# Editing a nanobody against a TusA family sulfurtransferase

The target, a sulfurtransferase TusA family protein from Oceanospirillales: MNKQPLSLEGATLPFWRYCSGEQQVIEFDSTGCECPLPMMNAMAGLERIARTGETLVMINGFEPQGLYERVRGCFAWRVEALDERRVMVVFTACDGCESHDFSDRYCKGG

The starting nanobody, numbered sequentially along its chain: EVQLVESGGGLVQAGGSLRLSCVASGIELGDESQAWYRQPPGNERDWVATIIGGDTFYADSVKGRFTVSRDNAKNTLYLQMNSLEPEDTATYYCWDNKNAIWGQGTLVTVSS

Backbone model:
Amino acid sequence: MNKQPLSLEGATLPFWRYCSGEQQVIEFDSTGCECPLPMMNAMAGLERIARTGETLVMINGFEPQGLYERVRGCFAWRVEALDERRVMVVFTACDGCESHDFSDRYCKGG
Amino acid sequence: EVQLVESGGGLVQAGGSLRLSCVASGIELGDESQAWYRQPPGNERDWVATIIGGDTFYADSVKGRFTVSRDNAKNTLYLQMNSLEPEDTATYYCWDNKNAIWGQGTLVTVSS
């Protein structure tokens, strides 16, 4: 897979862009990162895919329950175990969510 | 030409200290986001520390022992590493988020 670095506004962790089949994907890994880095980067990625229709892949050490609460209704997601220590959460945007409020990027209990 | 160059790595005994430097050229580090990562032999790159403006963040394994800082007058990112352990042995890389670039790395070897 030829992953290319992506400079993404609002991100603080490395992002990568690649194709998986017909799907354009952006991906980041927040495993082991201190709050609020996982949330901050997820919201930056979600804001982008809401405009572009790309898929966001978030790799993390656990399911980010606080993130789900903030994005329910505008994004669909599925979760896969990546390995013994990490999960992969795959997000896609629902129609009409370009105006979602992405400013709440800090951890609030999880 | 835009680049990041790490230096300051080397061989050190456990319990010792090192300070790594990452000098940026062709860009200004500013109050943006930069990070240190490390790649232990035969392993993937792991996140170590991030600085965003004046805020700093650390992996649990280095918290209290490592300090990231930035000197904008010298356009340089630093990693102060204290109480080094053999498990800290790795090639250390700096990362600048705005330009999505990595340095080439500096090797740190911690011996018992």
């Amino acid at each position: 897979m030829n992953k290319q670095p992506l400079s993404l506004e609002g991100a603080t962790l490395p992002f990568w862009r690649y194709c998986s089949g017909e799907q354009q994907v952006i991906e980041f890994d927040s495993t082991g990162c201190e709050c609020p880095l996982p949330m901050m980067n997820a919201m930056a990625g979600l804001e982008r895919i809401a405009r572009t229709g790309e898929t966001l892949v978030m790799i993390n050490g656990f399911e980010p329950q606080g993130l789900y609460e903030r994005v329910r209704g505008c994004f669909a997601w599925r979760v896969e175990a990546l390995d013994e220590r990490r999960v992969m959460v795959v997000f896609t945007a629902c129609d009409g969510c370009e105006s979602h409020d992405f400013s709440d990027r800090y951890c609030k209990g999880g | 030409e835009v680049q990041l160059v790490e230096s300051g790595g080397g061989l050190v005994q456990a319990g010792g200290s090192l300070r790594l430097s990452c000098v940026a050229s062709g860009i200004e580090l500013g109050d943006e986001s930069q990070a240190w990562y490390r790649q232990p032999p035969g392993n993937e790159r792991d996140w170590v520390a991030t600085i965003i403006g004046g805020d700093t963040f650390y992996a649990d394994s280095v918290k209290g022992r490592f300090t990231v800082s930035r000197d904008n007058a010298k356009n340089t990112l630093y990693l102060q590493m204290n109480s080094l352990e053999p498990e800290d042995t790795a090639t250390y890389y700096c990362w600048d988020n705005k330009n999505a670039i990595w340095g080439q790395g500096t090797l740190v070897t911690v011996s018992s």

All structures and binding changes here are computed predictions, not laboratory observations.

## 1. S33→A + K98→E

Problem: The binder's S33 (CDR1) packs against target T12 and hydrogen-bonds to its backbone, while the backbone of K98 (CDR3) bonds to target S7. True or false: S33→A + K98→E strengthens predicted binding.

Solution: False; it is essentially unchanged, so the starting design stays. A33 loses the hydrogen bond but still touches T12, and new contacts from binder W95 and N97 may compensate. E98 keeps its bond, which needs no particular side chain.

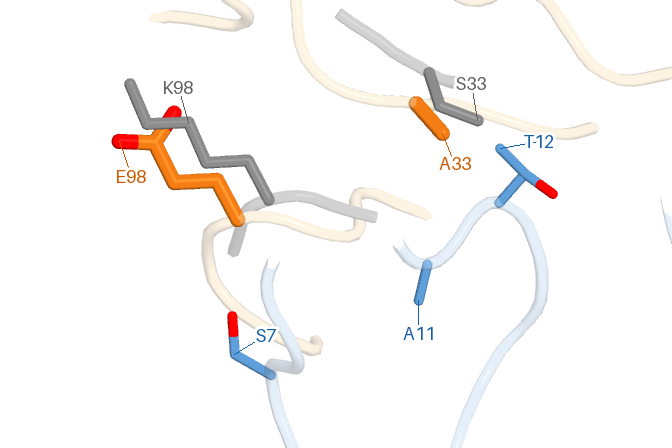
S33→A + K98→E near target S7, A11 and T12, with old side chains gray, new ones orange and target residues blue. Throughout, dashed lines are the polar contacts of just the one model drawn; only those that persist from model to model count as bonds in the text.

## 2. I52→W + Y58→K

Problem: In CDR2, I52 rests on target T12 and Y58 makes a backbone hydrogen bond to target E34. Is I52→W + Y58→K a predicted improvement?

Solution: No, it's on par, and is set aside. W52 reaches target M40 as well as T12, and K58 keeps the backbone bond. There appears to be room for a large ring at 52.

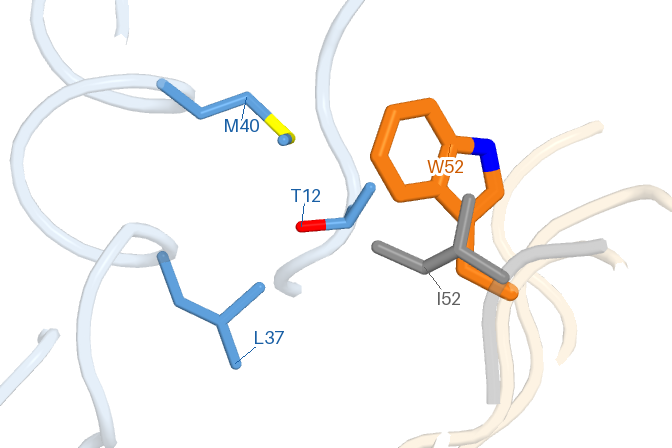
I52→W with target T12, L37 and M40.

## 3. T50→D + I52→F

Problem: T50 (CDR2) grazes target L37, and I52 contacts target T12. How does T50→D + I52→F stack up against the best design so far?

Solution: Far behind in predicted binding, with no reliable pose. Burying aspartate's charge beside a leucine is a plausible cause, though both edits arrive together.

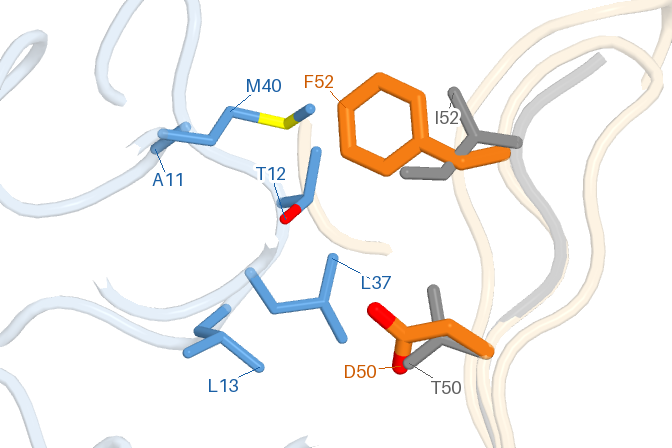
T50→D + I52→F laid onto the earlier design's pose, with target A11, T12, L13, L37 and M40.

## 4. I52→V + F57→R

Problem: I52 sits against target T12, and F57 (CDR2) lies across target E34, P36 and L37. What does I52→V + F57→R do to predicted binding?

Solution: Decline. The drop is large, and the model cannot place the binder convincingly. The shorter valine may give up packing on T12, but this pair cannot assign blame.

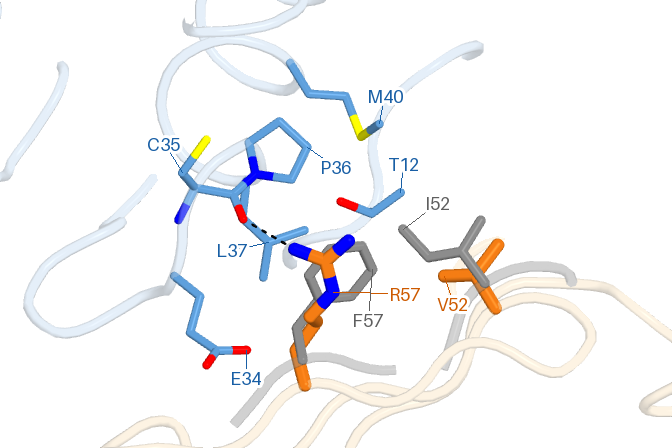
I52→V + F57→R with target T12, E34, C35, P36, L37 and M40.

## 5. S33→K + I52→P

Problem: S33 and I52 both touch target T12. Would you expect S33→K + I52→P to improve on the best design so far?

Solution: No, it's a large predicted step backward, without a dependable pose. Lysine may be too long for the space beside T12, and proline could distort CDR2.

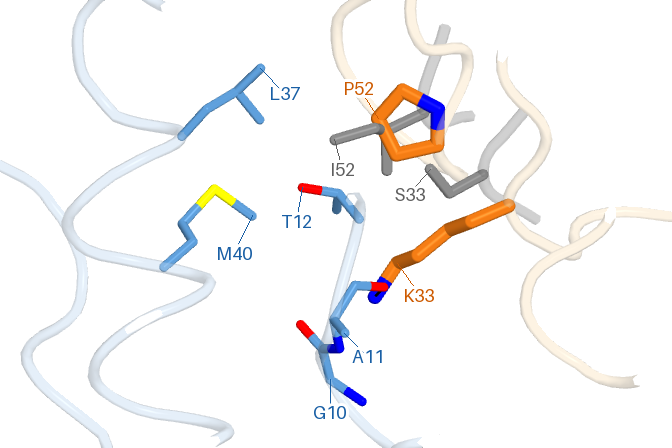
S33→K + I52→P with target G10, A11, T12, L37 and M40.

## 6. E28→A + F57→Y

Problem: E28 (CDR1) has no lasting contact with the target, while F57 covers target E34, P36 and L37. True or false: E28→A + F57→Y strengthens predicted binding.

Solution: True, and both edits carry forward. Y57 touches the same residues and A28 stays clear of the target, so the contacts don't explain the gain.

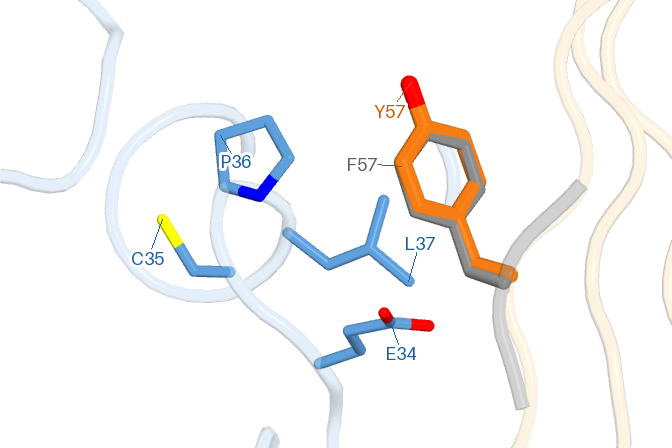
F57→Y with target E34, C35, P36 and L37.

## 7. N99→D + A100→R

Problem: In CDR3, N99 brushes target S7, and A100 nestles against target P5 and S7. Is N99→D + A100→R a predicted improvement over the best design so far?

Solution: No, it's much worse. R100 hydrogen-bonds to S7 but leaves P5, and D99 makes no consistent contact. Binder S33 and K98 also lose their bonds to the target, suggesting that the new residues unsettle the surrounding fit.

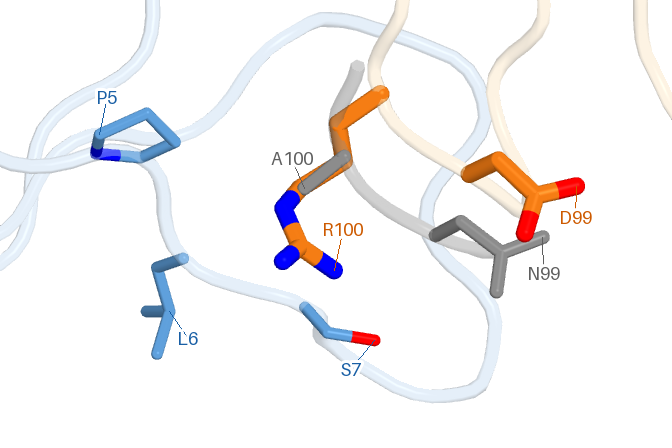
N99→D + A100→R with target P5, L6 and S7.

## 8. G30→N + I52→F

Problem: G30 (CDR1) makes no regular target contact, and I52 leans on target T12. How does G30→N + I52→F stack up on predicted binding?

Solution: Roughly level, so neither edit is kept. F52 extends to target M40, binder N97 gains a backbone bond to target S7, and N30 stays off the interface. Since phenylalanine is tolerated here, T50→D becomes the likelier culprit in variant 3.

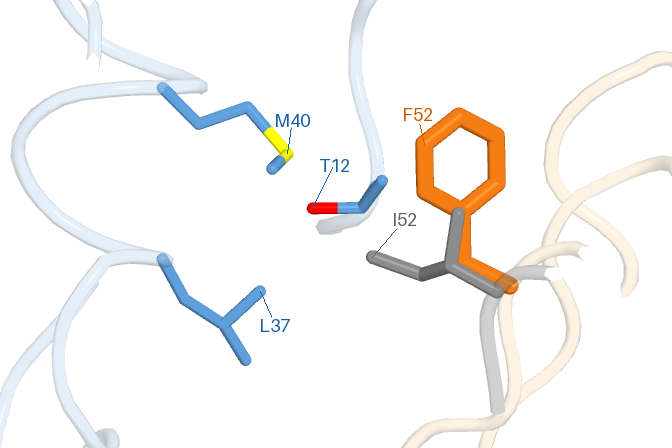
I52→F with target T12, L37 and M40.

## 9. Y57→F + A59→V

Problem: Y57 lies on target E34, P36 and L37, and A59 (CDR2) only skims target G32. What is the predicted effect of Y57→F + A59→V?

Solution: None. The contacts stay the same, as does the best design so far. The tyrosine hydroxyl seems to matter little.

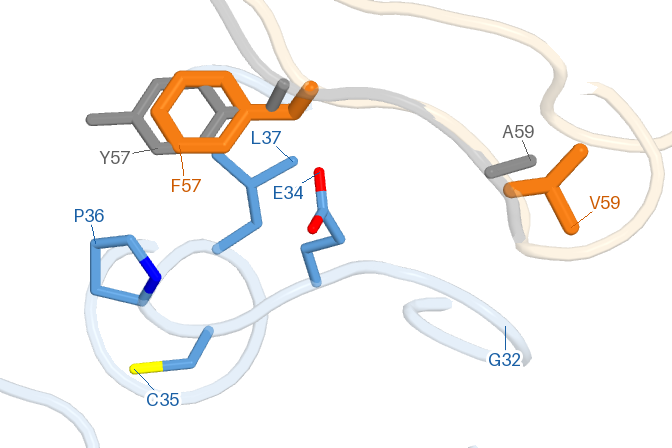
Y57→F + A59→V with target G32, E34, C35, P36 and L37.

## 10. S33→A + N97→P

Problem: S33 and N97 (CDR3) both press on target T12, and they hydrogen-bond to the backbone of target T12 and A11 respectively. Would you expect S33→A + N97→P to be an improvement?

Solution: No, predicted binding weakens. Both new residues touch T12, but neither can donate those bonds. Binder I52 also leaves T12, and framework E44 loses its salt bridge to target R86. Proline is the likelier cause, since A33 was tolerated in variant 1.

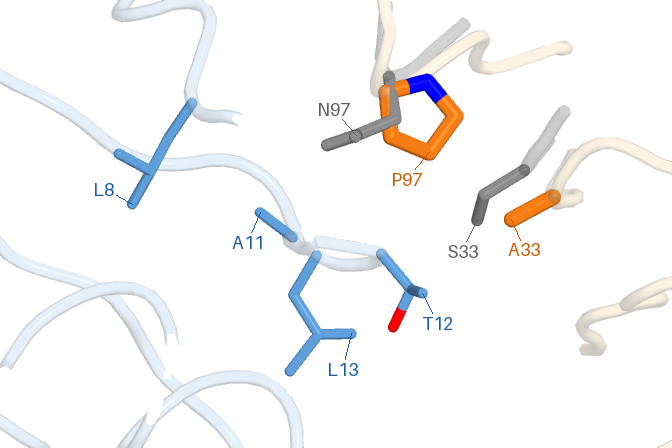
S33→A + N97→P with target L8, A11, T12 and L13.

## 11. Y57→K + N97→D

Problem: Y57 spans target E34, P36 and L37, while N97 touches target T12 and bonds to the backbone of target A11. True or false: Y57→K + N97→D strengthens predicted binding.

Solution: False; it gets far weaker, and no trustworthy pose emerges. Aspartate lacks asparagine's side-chain hydrogen-bond donor, and lysine may cover P36 less well than a flat ring. Either could contribute.

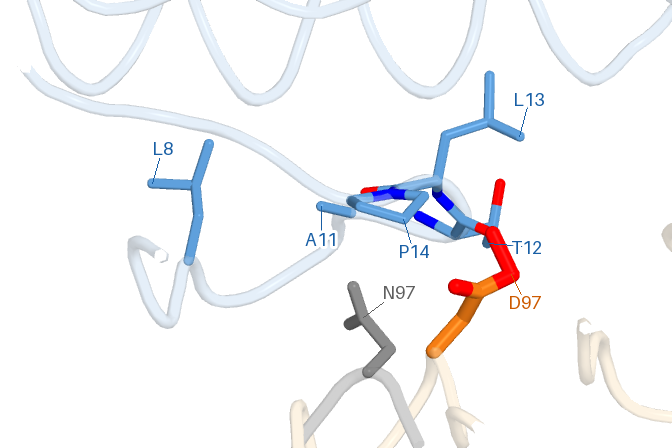
N97→D with target L8, A11, T12, L13 and P14.

## 12. Y57→M + N97→H

Problem: Again Y57 starts on target E34, P36 and L37, and N97 on target A11 and T12. Is Y57→M + N97→H a predicted improvement?

Solution: No, it's a big step backward, even though H97 hydrogen-bonds to target S7, L8 and A11. M57 loses P36, and binder S33 loses its bond to T12. Those losses may outweigh the added bonds.

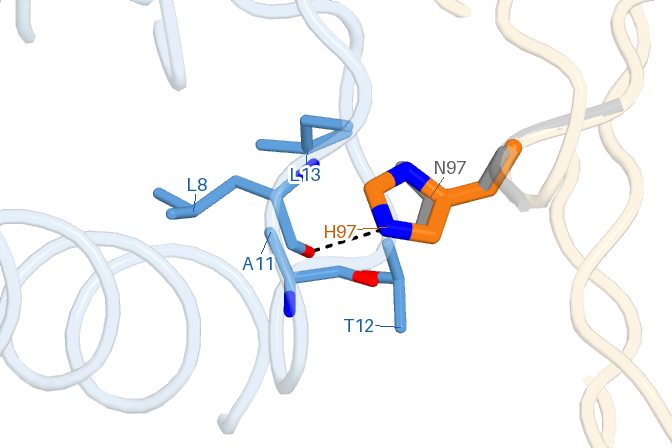
N97→H with target L8, A11, T12 and L13.

## 13. T50→F + I52→N

Problem: T50 now packs against target L37, and I52 against target T12. How does T50→F + I52→N stack up on predicted binding?

Solution: Far behind, with no well-defined pose. Phenylalanine may crowd L37, while asparagine puts a polar group where a hydrophobic one sat.

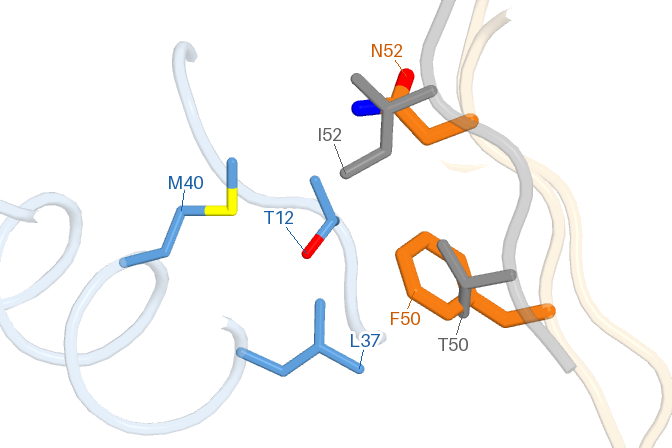
T50→F + I52→N with target T12, L37 and M40.

## 14. S33→A + I52→F

Problem: S33 and I52 both contact target T12, with S33 also bonding to its backbone. What does S33→A + I52→F do to predicted binding?

Solution: Improvement. Both edits carry forward. A33 stays on T12, and F52 bridges T12 and target M40. Binder N97 trades its T12 packing for hydrogen bonds to target S7 and L8. Neither edit produced a gain in earlier pairings, so the small residue and the large ring may work together.

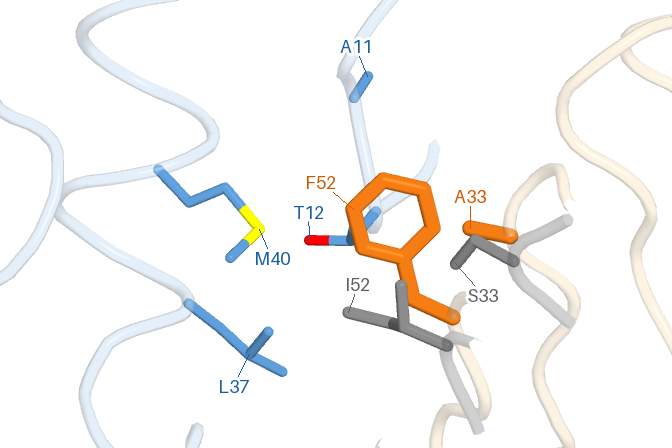
S33→A + I52→F with target A11, T12, L37 and M40.

## 15. Y57→R + N99→S

Problem: Y57 rests on target E34, P36 and L37, and N99 only grazes target S7. Would you expect Y57→R + N99→S to improve on the best design so far?

Solution: Yes, predicted binding improves, and both edits are kept. R57 preserves the packing and adds a hydrogen bond to the backbone of target C35, while binder T50 and F52 gain contact with L37. S99 has no stable contact. Arginine's flat, bond-donating tip may stand in for the ring, which casts more suspicion on I52→V in variant 4.

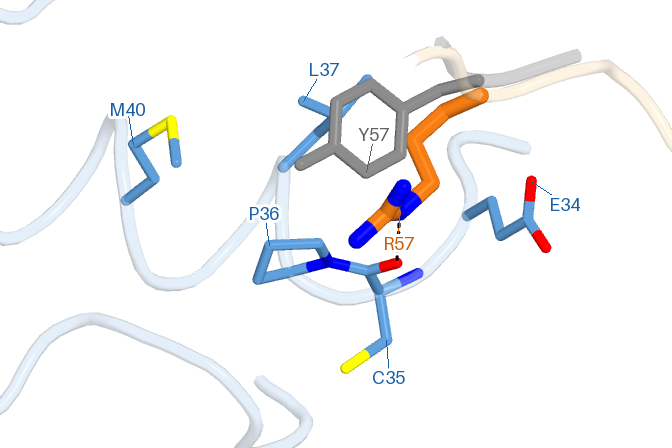
Y57→R with target E34, C35, P36, L37 and M40.

## 16. A33→I + F52→L

Problem: A33 touches target T12, and F52 reaches target T12, L37 and M40. True or false: A33→I + F52→L strengthens predicted binding.

Solution: False; it falls sharply, and the pose becomes uncertain. Isoleucine may crowd T12, while leucine may fill the space toward M40 less well than a ring.

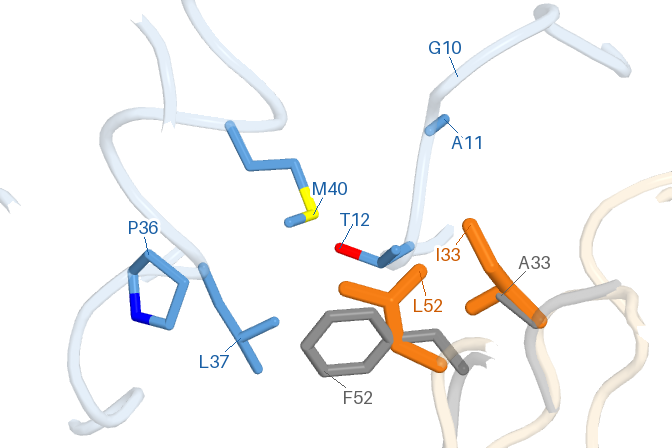
A33→I + F52→L laid onto the earlier design's pose, with target G10, A11, T12, P36, L37 and M40.

## 17. A28→T + R57→Y

Problem: A28 sits off the interface, while R57 covers target E34, P36 and L37 and bonds to target C35. Is A28→T + R57→Y a predicted improvement?

Solution: No, it's on par, and A28 and R57 remain. Y57 keeps the packing without the C35 bond, and binder T50 and F52 lose touch with target T12 and L37 respectively. That bond therefore seems optional, and arginine alone cannot be credited for the gain in variant 15.

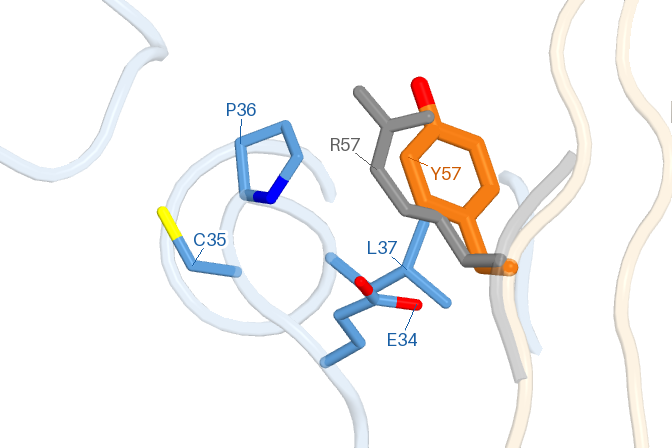
R57→Y with target E34, C35, P36 and L37.

## 18. F52→T + W95→A

Problem: F52 contacts target T12, L37 and M40, and W95 (CDR3) lies along target T12, L13 and P14. How does F52→T + W95→A stack up on predicted binding?

Solution: Far behind, and the model finds no convincing pose. Removing both aromatic side chains probably strips away much of the packing around T12.

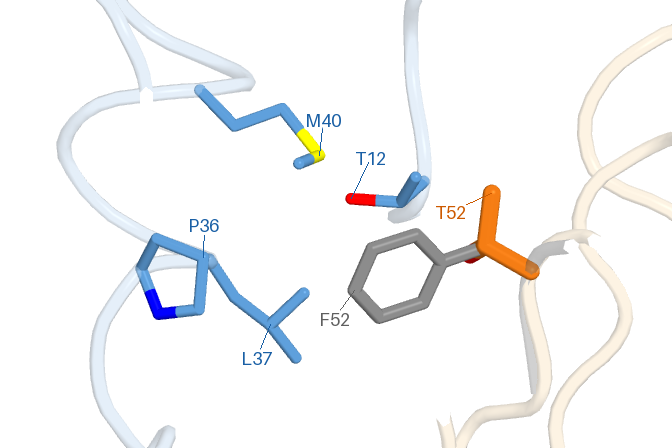
F52→T laid onto the earlier design's pose, with target T12, P36, L37 and M40.

## 19. R57→N + W95→T

Problem: R57 engages target E34 through L37, and W95 covers target T12 through P14. What does R57→N + W95→T do to predicted binding?

Solution: Decline. It is a steep one, with no reliable pose. The shorter side chains probably leave both patches poorly covered, though their effects can't be separated.

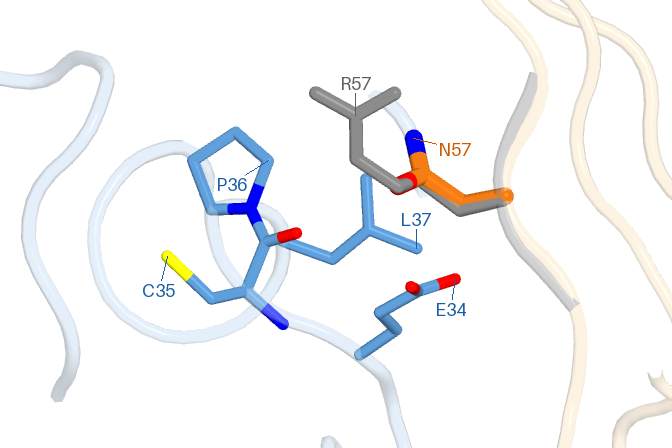
R57→N laid onto the earlier design's pose, with target E34, C35, P36 and L37.

## What this target wants from a binder

The best design overall is variant 15, which differs from the start by E28→A + S33→A + I52→F + F57→R + N99→S. It has a confidently modelled interface and far better predicted binding than the starting design.

Its sequence: EVQLVESGGGLVQAGGSLRLSCVASGIALGDEAQAWYRQPPGNERDWVATIFGGDTRYADSVKGRFTVSRDNAKNTLYLQMNSLEPEDTATYYCWDNKSAIWGQGTLVTVSS

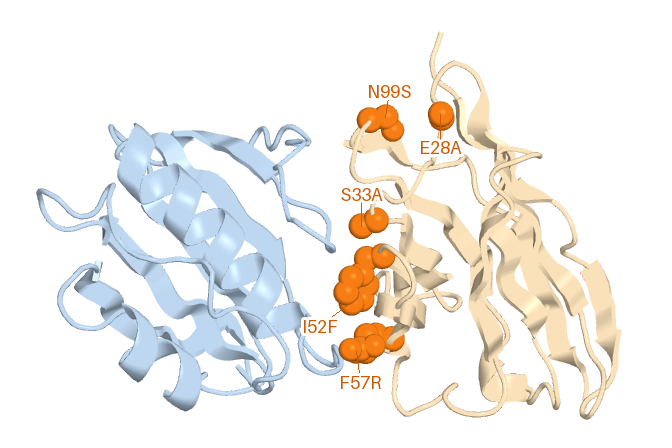
The whole final complex, with the target pale blue, the binder pale orange and the side chains that differ from the start as orange spheres.

Around target T12, the predictions favor small residues at binder 33 and 50, next to an aromatic at 52 that reaches target L37 and M40. Alanine, threonine and phenylalanine respectively fill those roles. Over target E34, P36 and L37, binder 57 suits a broad, flat group: arginine, tyrosine or phenylalanine.

In CDR3, they favor keeping W95 on target T12 through P14, N97 bonding to target S7, L8 and A11, and a small A100 against target P5 and S7. Binder 58 and 98 bond through their backbones and tolerate the swaps tried.

The framework contributes too, although no edit tests it. Binder Y37 and W102 pack on target P14, W47 covers target G32 through E34 and L37, and E44 and K63 form salt bridges with target R86 and E34 respectively.

Because the edits come in pairs, the warnings are inferences. The predictions disfavor bulk at binder 33 or 100, charge or a ring at 50, small or polar residues at 52, shrinking W95 and replacing N97.